Changing a minibinder against a SiaC family phosphoprotein domain

A phenylalanine on one of the target's helices offers its ring to a binder, with serines and a lysine nearby and acidic side chains on either side. The target is a SiaC family regulatory phosphoprotein domain-containing protein from Campylobacterales, and the binder is a helical, 65-residue minibinder. All structures and binding effects here are computed; none come from measurements.

Target sequence: MNLFHMEQTKFTPEVFLDPEKMEMKFIGKSYPENAFEFYMPILDWIHEFFQKKNHETIKVNFEIVYFNSSSSKVFFDIFDLFEEAQADGSHIVINWIYDSDNDTAEEAGEDFRDDFENLTINLIGK

Starting binder: SRERERLLRVMGFLARRVARNPTPETIRDVIEVIEQLIREEKDEDFREIARQFLEFLRRELAAVQ

That phenylalanine is target Phe76, which faces the binder's first helix, while the second helix lies against target Ser69, Ser70 and Lys73. Each variant is built on the running best and compared with it, beginning with the starting binder.

According to the structural model, R9L+V10F+F13Y+R16A greatly decreases binding. Binder Arg9, Val10 and Phe13 all rest on target Phe76, and binder Arg16 pairs with target Asp111 and Asp115. The variant cannot be placed reliably, but lost charges and bulkier neighbours for the ring are plausible costs.

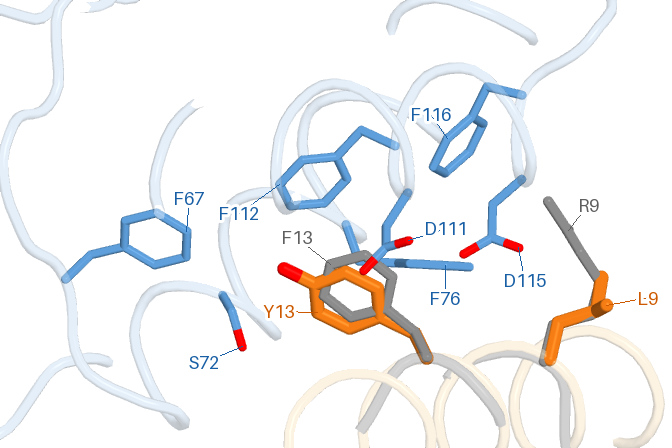
F13Y and R9L overlaid on the earlier pose near target Phe76, Phe112 and Asp115, with old side chains gray, new ones orange and target residues blue. These views use one predicted model apiece and draw its polar contacts as dashes; only those that persist from model to model count as bonds in the text.

R6E+R9Y+F13Y+D29E sends predicted binding far down, leaving no trustworthy pose. Binder Arg6 forms salt bridges with target Asp77 and Asp80, so a glutamate there probably turns attraction into repulsion, though the other changes may also contribute.

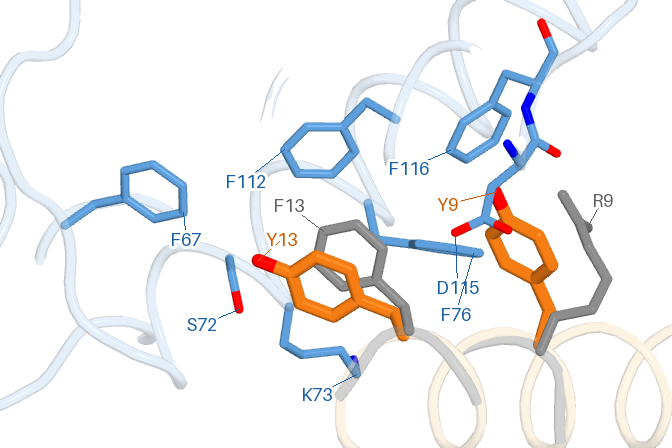
F13Y and R9Y overlaid on the earlier pose near target Phe76, Phe112 and Asp115.

For the E5R+V30A+Q52E variant, computed affinity declines sharply. Binder Arg5 gains a salt bridge to target Glu83, position 30 only grazes the target, and position 52 stays clear of it. Binder Arg17 stops packing against target Ser69, but the contacts do not explain so large a drop.

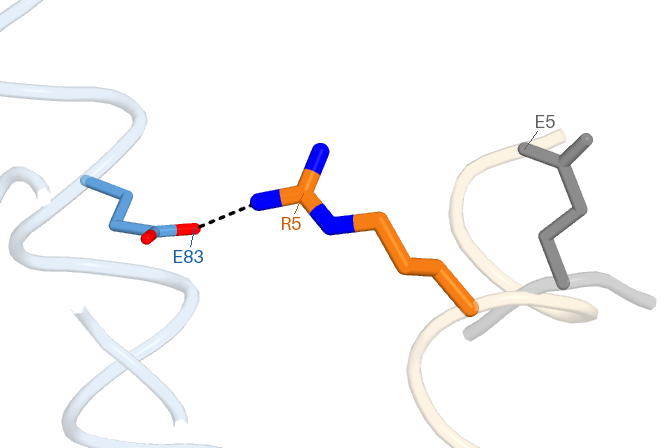
E5R beside target Glu83.

In the model, R6W+R9Q+R16Q+R17K greatly weakens binding, and the pose becomes uncertain. The first helix gives up salt bridges at positions 6 and 16. Lysine keeps the charge at 17 but may not reproduce arginine's hydrogen bonds to target Ser69 and the Phe67 backbone.

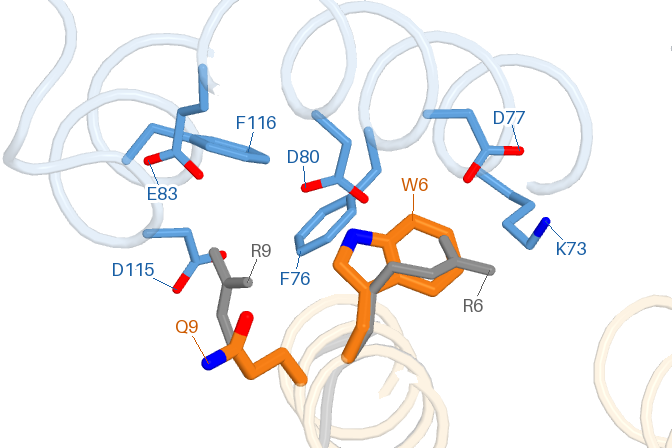
R6W and R9Q overlaid on the earlier pose near target Phe76, Asp77 and Asp80.

L14N+R17Y+L37V puts predicted binding well below the running best, with no dependable placement. Both binder leucines only brush the target, although they may support the binder's own core. Tyrosine at 17 is also an unlikely substitute for a flexible arginine reaching the target's loop.

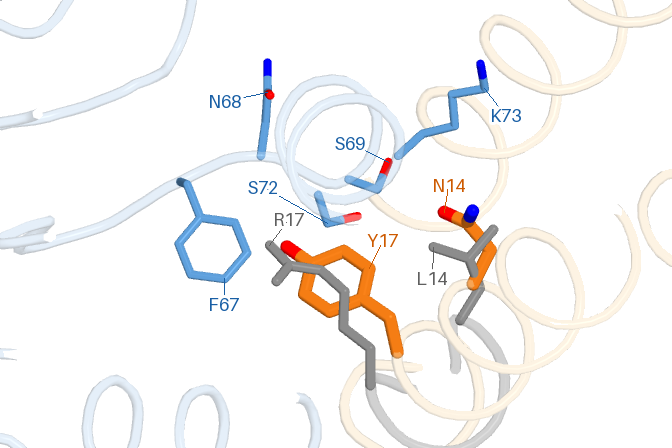
R17Y and L14N near target Phe67, Asn68 and Ser69.

For R17H+V33L+Q36Y, expected affinity falls steeply and the model finds no convincing pose. On the binder's second helix, Val33 lies against target Ser69, Ser70 and Lys73, while Gln36 has no lasting contact. Histidine at 17 may be too short to reach the target's Phe67 backbone.

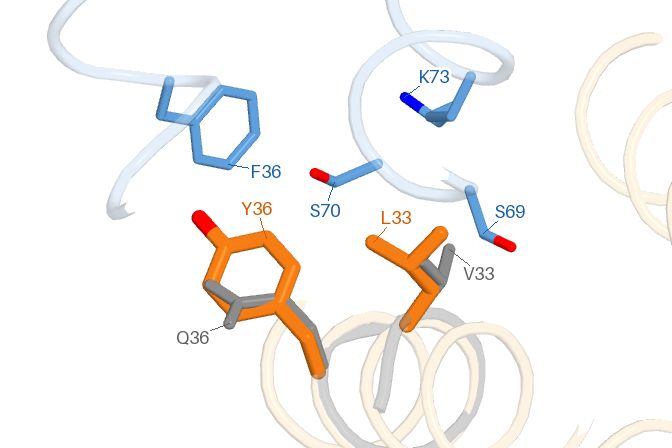
V33L and Q36Y overlaid on the earlier pose near target Phe36, Ser69 and Lys73.

According to the model, R6Q+N21H+V30A leaves binding about the same. Binder Gln6 trades salt bridges for hydrogen bonds to target Lys73, Asp77 and Asp80, and binder His21 bonds to target Glu107. Binder Arg17 loses its hold on target Ser69, so gains and losses may cancel. The starting binder stays the running best.

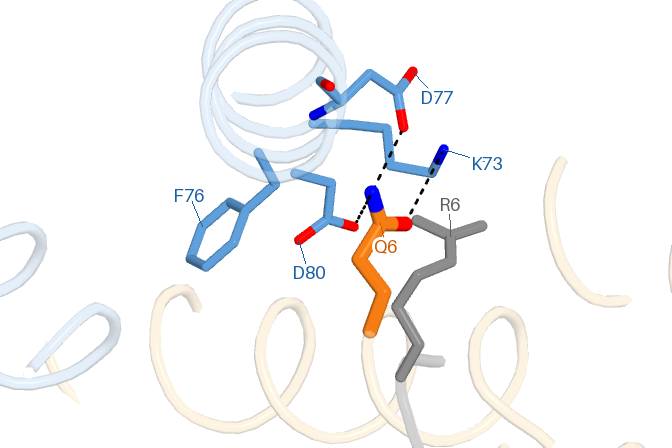
R6Q among target Lys73, Phe76, Asp77 and Asp80.

F13L+L14M+Q36K takes predicted binding far down, without a reliable pose. Binder Phe13 sits against target Phe76, Asp111 and Phe112. Leucine remains hydrophobic but lacks the broad, flat face that probably suits those rings, although its effect cannot be separated from the others.

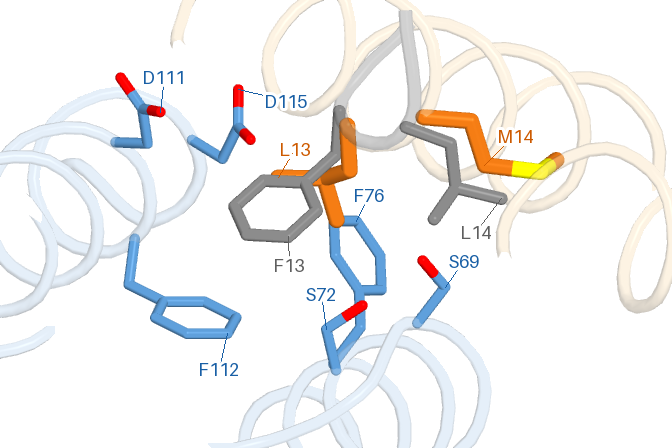
F13L and L14M overlaid on the earlier pose near target Ser69, Phe76 and Phe112.

For the R6Q+Q36Y+D45E variant, computed affinity improves. Binder Gln6 hydrogen-bonds to target Asp77 and Asp80 without putting a positive charge beside target Lys73. Binder Tyr36 reaches target Phe36, which its predecessor did not, while Glu45 on the third helix makes no steady contact. Since R6Q also appears in the level variant, the new ring contact is a plausible contributor. All three changes carry forward.

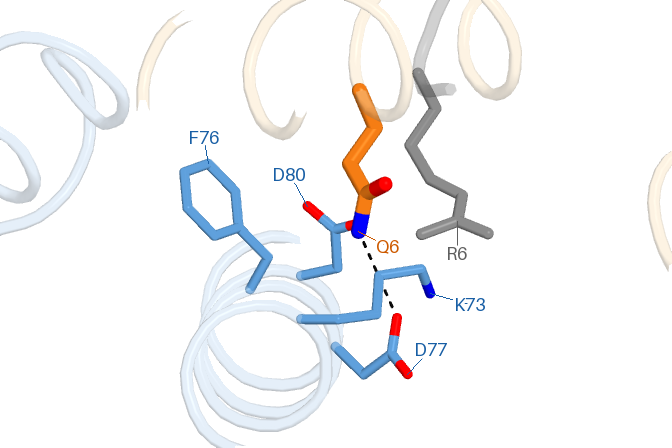
R6Q near target Phe76, Asp77 and Asp80.

The model has V10E+F13N+L14Y+R20Y greatly decreasing binding and cannot settle on a pose. Polar side chains replace the binder's hydrophobic contacts with target Phe76, and burying them would likely be costly. Binder Arg20's salt bridges to target Glu107 and Asp111 are also removed.

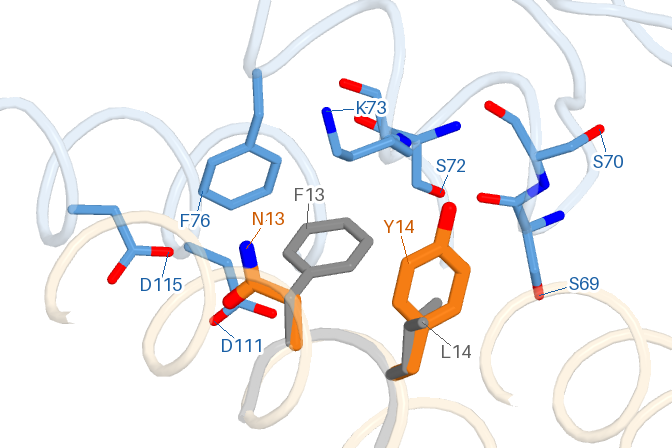
F13N and L14Y overlaid on the earlier pose near target Ser69, Ser72 and Phe76.

E5R+V10W+N21H sends predicted binding far up. Binder Trp10 keeps valine's contacts with target Lys73 and Phe76, and adds packing and a hydrogen bond to target Ser72. His21, in a binder loop, newly bonds to target Glu107, while binder Arg5 has no steady partner. The added contacts may explain the gain, though no change is isolated. This becomes the running best.

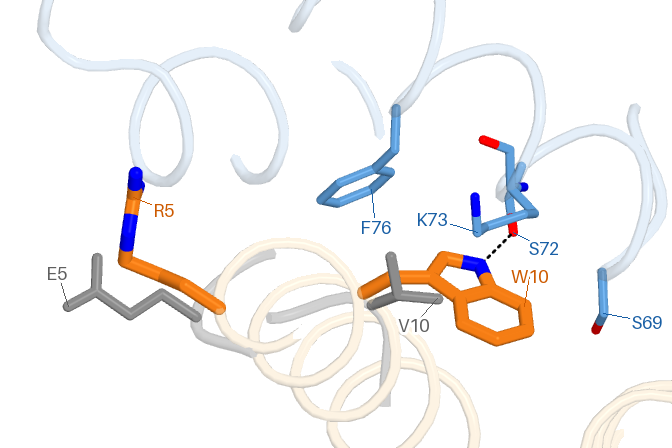
V10W and E5R, with target Ser72, Lys73 and Phe76.

For F13K+L14F+D29E, expected affinity declines heavily and no credible pose emerges. Lysine brings a charge to where binder Phe13 meets target Phe67, Phe76 and Phe112. Binder Asp29 hydrogen-bonds to the side chain and backbone of target Ser69, a close arrangement that the longer glutamate may overshoot.

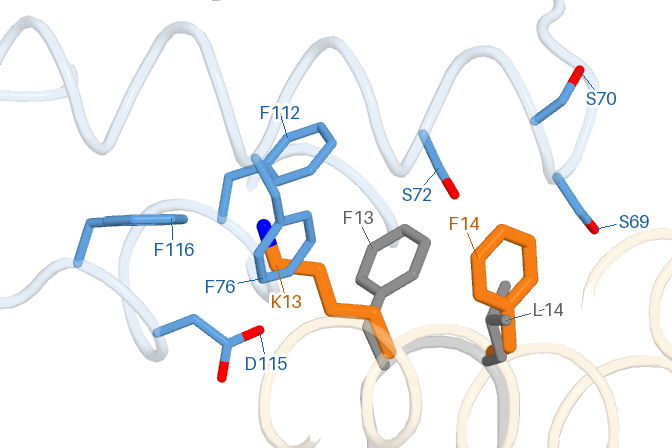
F13K and L14F overlaid on the earlier pose near target Ser69, Phe76 and Phe112.

According to the model, W10V+M11Q+V33L+R39A increases binding. Binder Leu33 keeps valine's contacts with target Ser69 and Ser70 and extends to target Phe36 and Lys73. Position 10, valine again, touches only target Phe76, so tryptophan is dispensable in this setting. Positions 11 and 39 have no steady target contact.

All four changes carry forward. With V33L and Q36Y now both in the running best, R17H looks the likelier cause of the earlier drop with R17H+V33L+Q36Y.

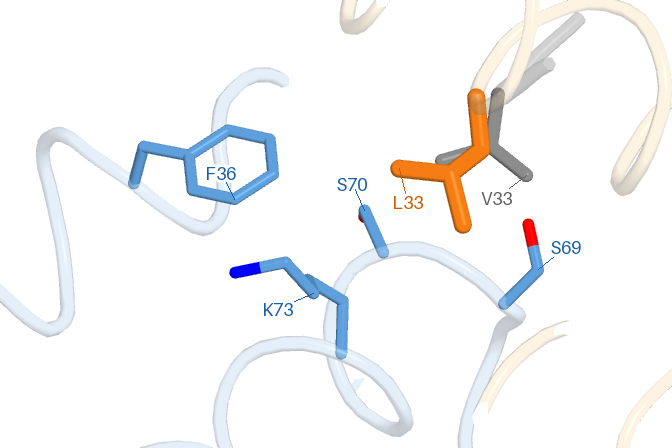
V33L among target Phe36, Ser69, Ser70 and Lys73.

R17H+R20Y+D29Y drives predicted binding far down, and the placement is unreliable. Rings replace the binder side chains that bond to the target's Phe67 backbone, Asp111 and Ser69. They probably cannot match the reach, charge or fit of the originals.

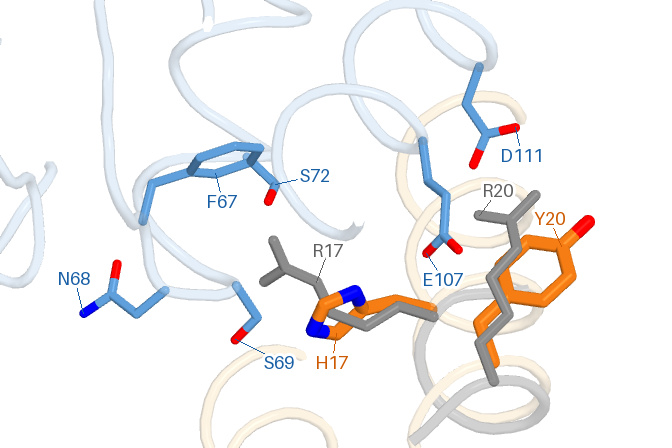
R20Y and R17H overlaid on the earlier pose near target Phe67, Glu107 and Asp111.

For V10Q+R17S+L33F, computed affinity drops sharply, with no firm pose. Glutamine puts a polar group by target Phe76, and serine is probably too short to reach the target's Phe67 backbone. Phenylalanine may crowd the space that binder Leu33 fills.

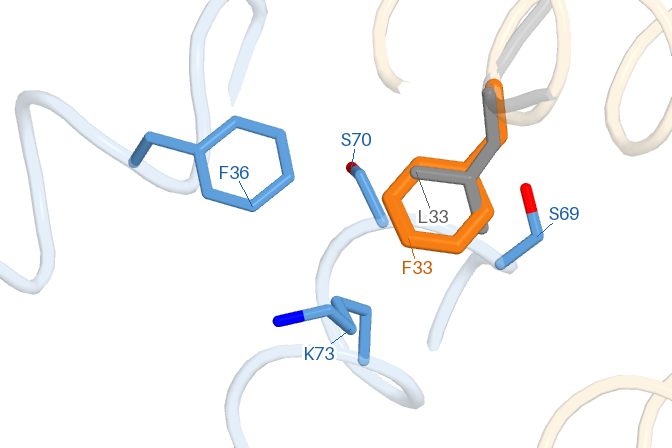
L33F overlaid on the earlier pose near target Phe36, Ser69 and Lys73.

In the model, R9I+R17Q+R20H greatly decreases binding. Binder Ile9 touches target Asp115 but loses arginine's bond to that backbone and its salt bridge to target Asp80. Binder Gln17 merely grazes target Phe67, and binder His20 stays against target Glu107 without the salt bridge to Asp111. Binder Gln6 also loses bonds. Together these losses suggest that arginine's length and charge matter here.

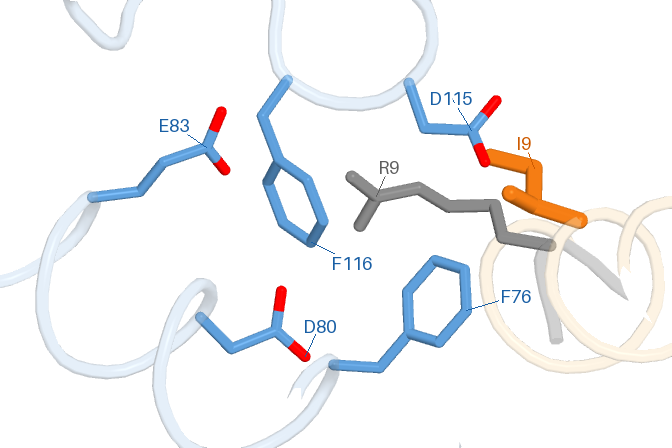
R9I near target Asp80, Asp115 and Phe116.

R9I+V10E+D29A+L33I leaves predicted binding far below the running best and the pose unresolved. Alanine lacks binder Asp29's side-chain bonds to target Ser69, and glutamate puts a charge by target Phe76 just as the neighbouring arginine is removed. Isoleucine's different branching may also fit less well at 33.

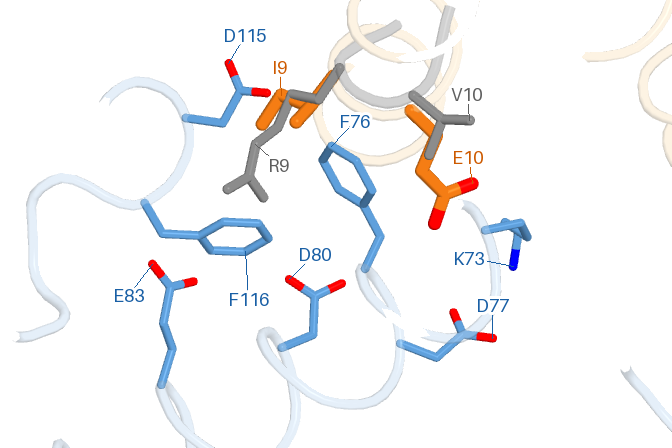
R9I and V10E overlaid on the earlier pose near target Phe76, Asp77 and Asp80.

The best design overall is the W10V+M11Q+V33L+R39A variant, which differs from the start by E5R+R6Q+M11Q+N21H+V33L+Q36Y+R39A+D45E. It is predicted to bind far better than the starting binder, with a confidently modelled interface.

Final binder: SRERRQLLRVQGFLARRVARHPTPETIRDVIELIEYLIAEEKDEEFREIARQFLEFLRRELAAVQ

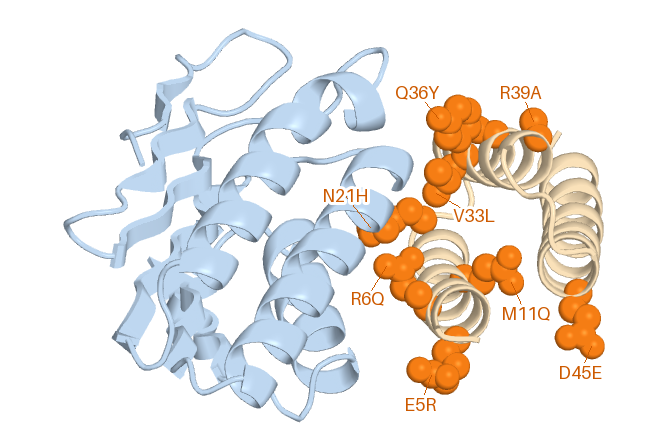
The final complex, with the target pale blue, the binder pale orange and side chains that differ from the start as orange spheres.

The predictions favor a hydrophobic centre with polar contacts around it. Binder Phe13 sits among target Phe67, Phe76 and Phe112, supported by valine or tryptophan at 10, while binder Leu33 and Tyr36 reach target Phe36. Arginines suit binder positions 9, 16 and 20, facing target Asp80, Asp111 and Asp115, and position 17, facing the target's Phe67 backbone. Glutamine fits the mixed charges around binder position 6, histidine at 21 bonds to target Thr104 in the final model, and a short aspartate at 29 fits target Ser69.

The predictions weigh against replacing binder Phe13, Leu14, Asp29 or those arginines, and against glutamate or glutamine at 10. Because the changes always come in groups, these preferences remain inferences about each position.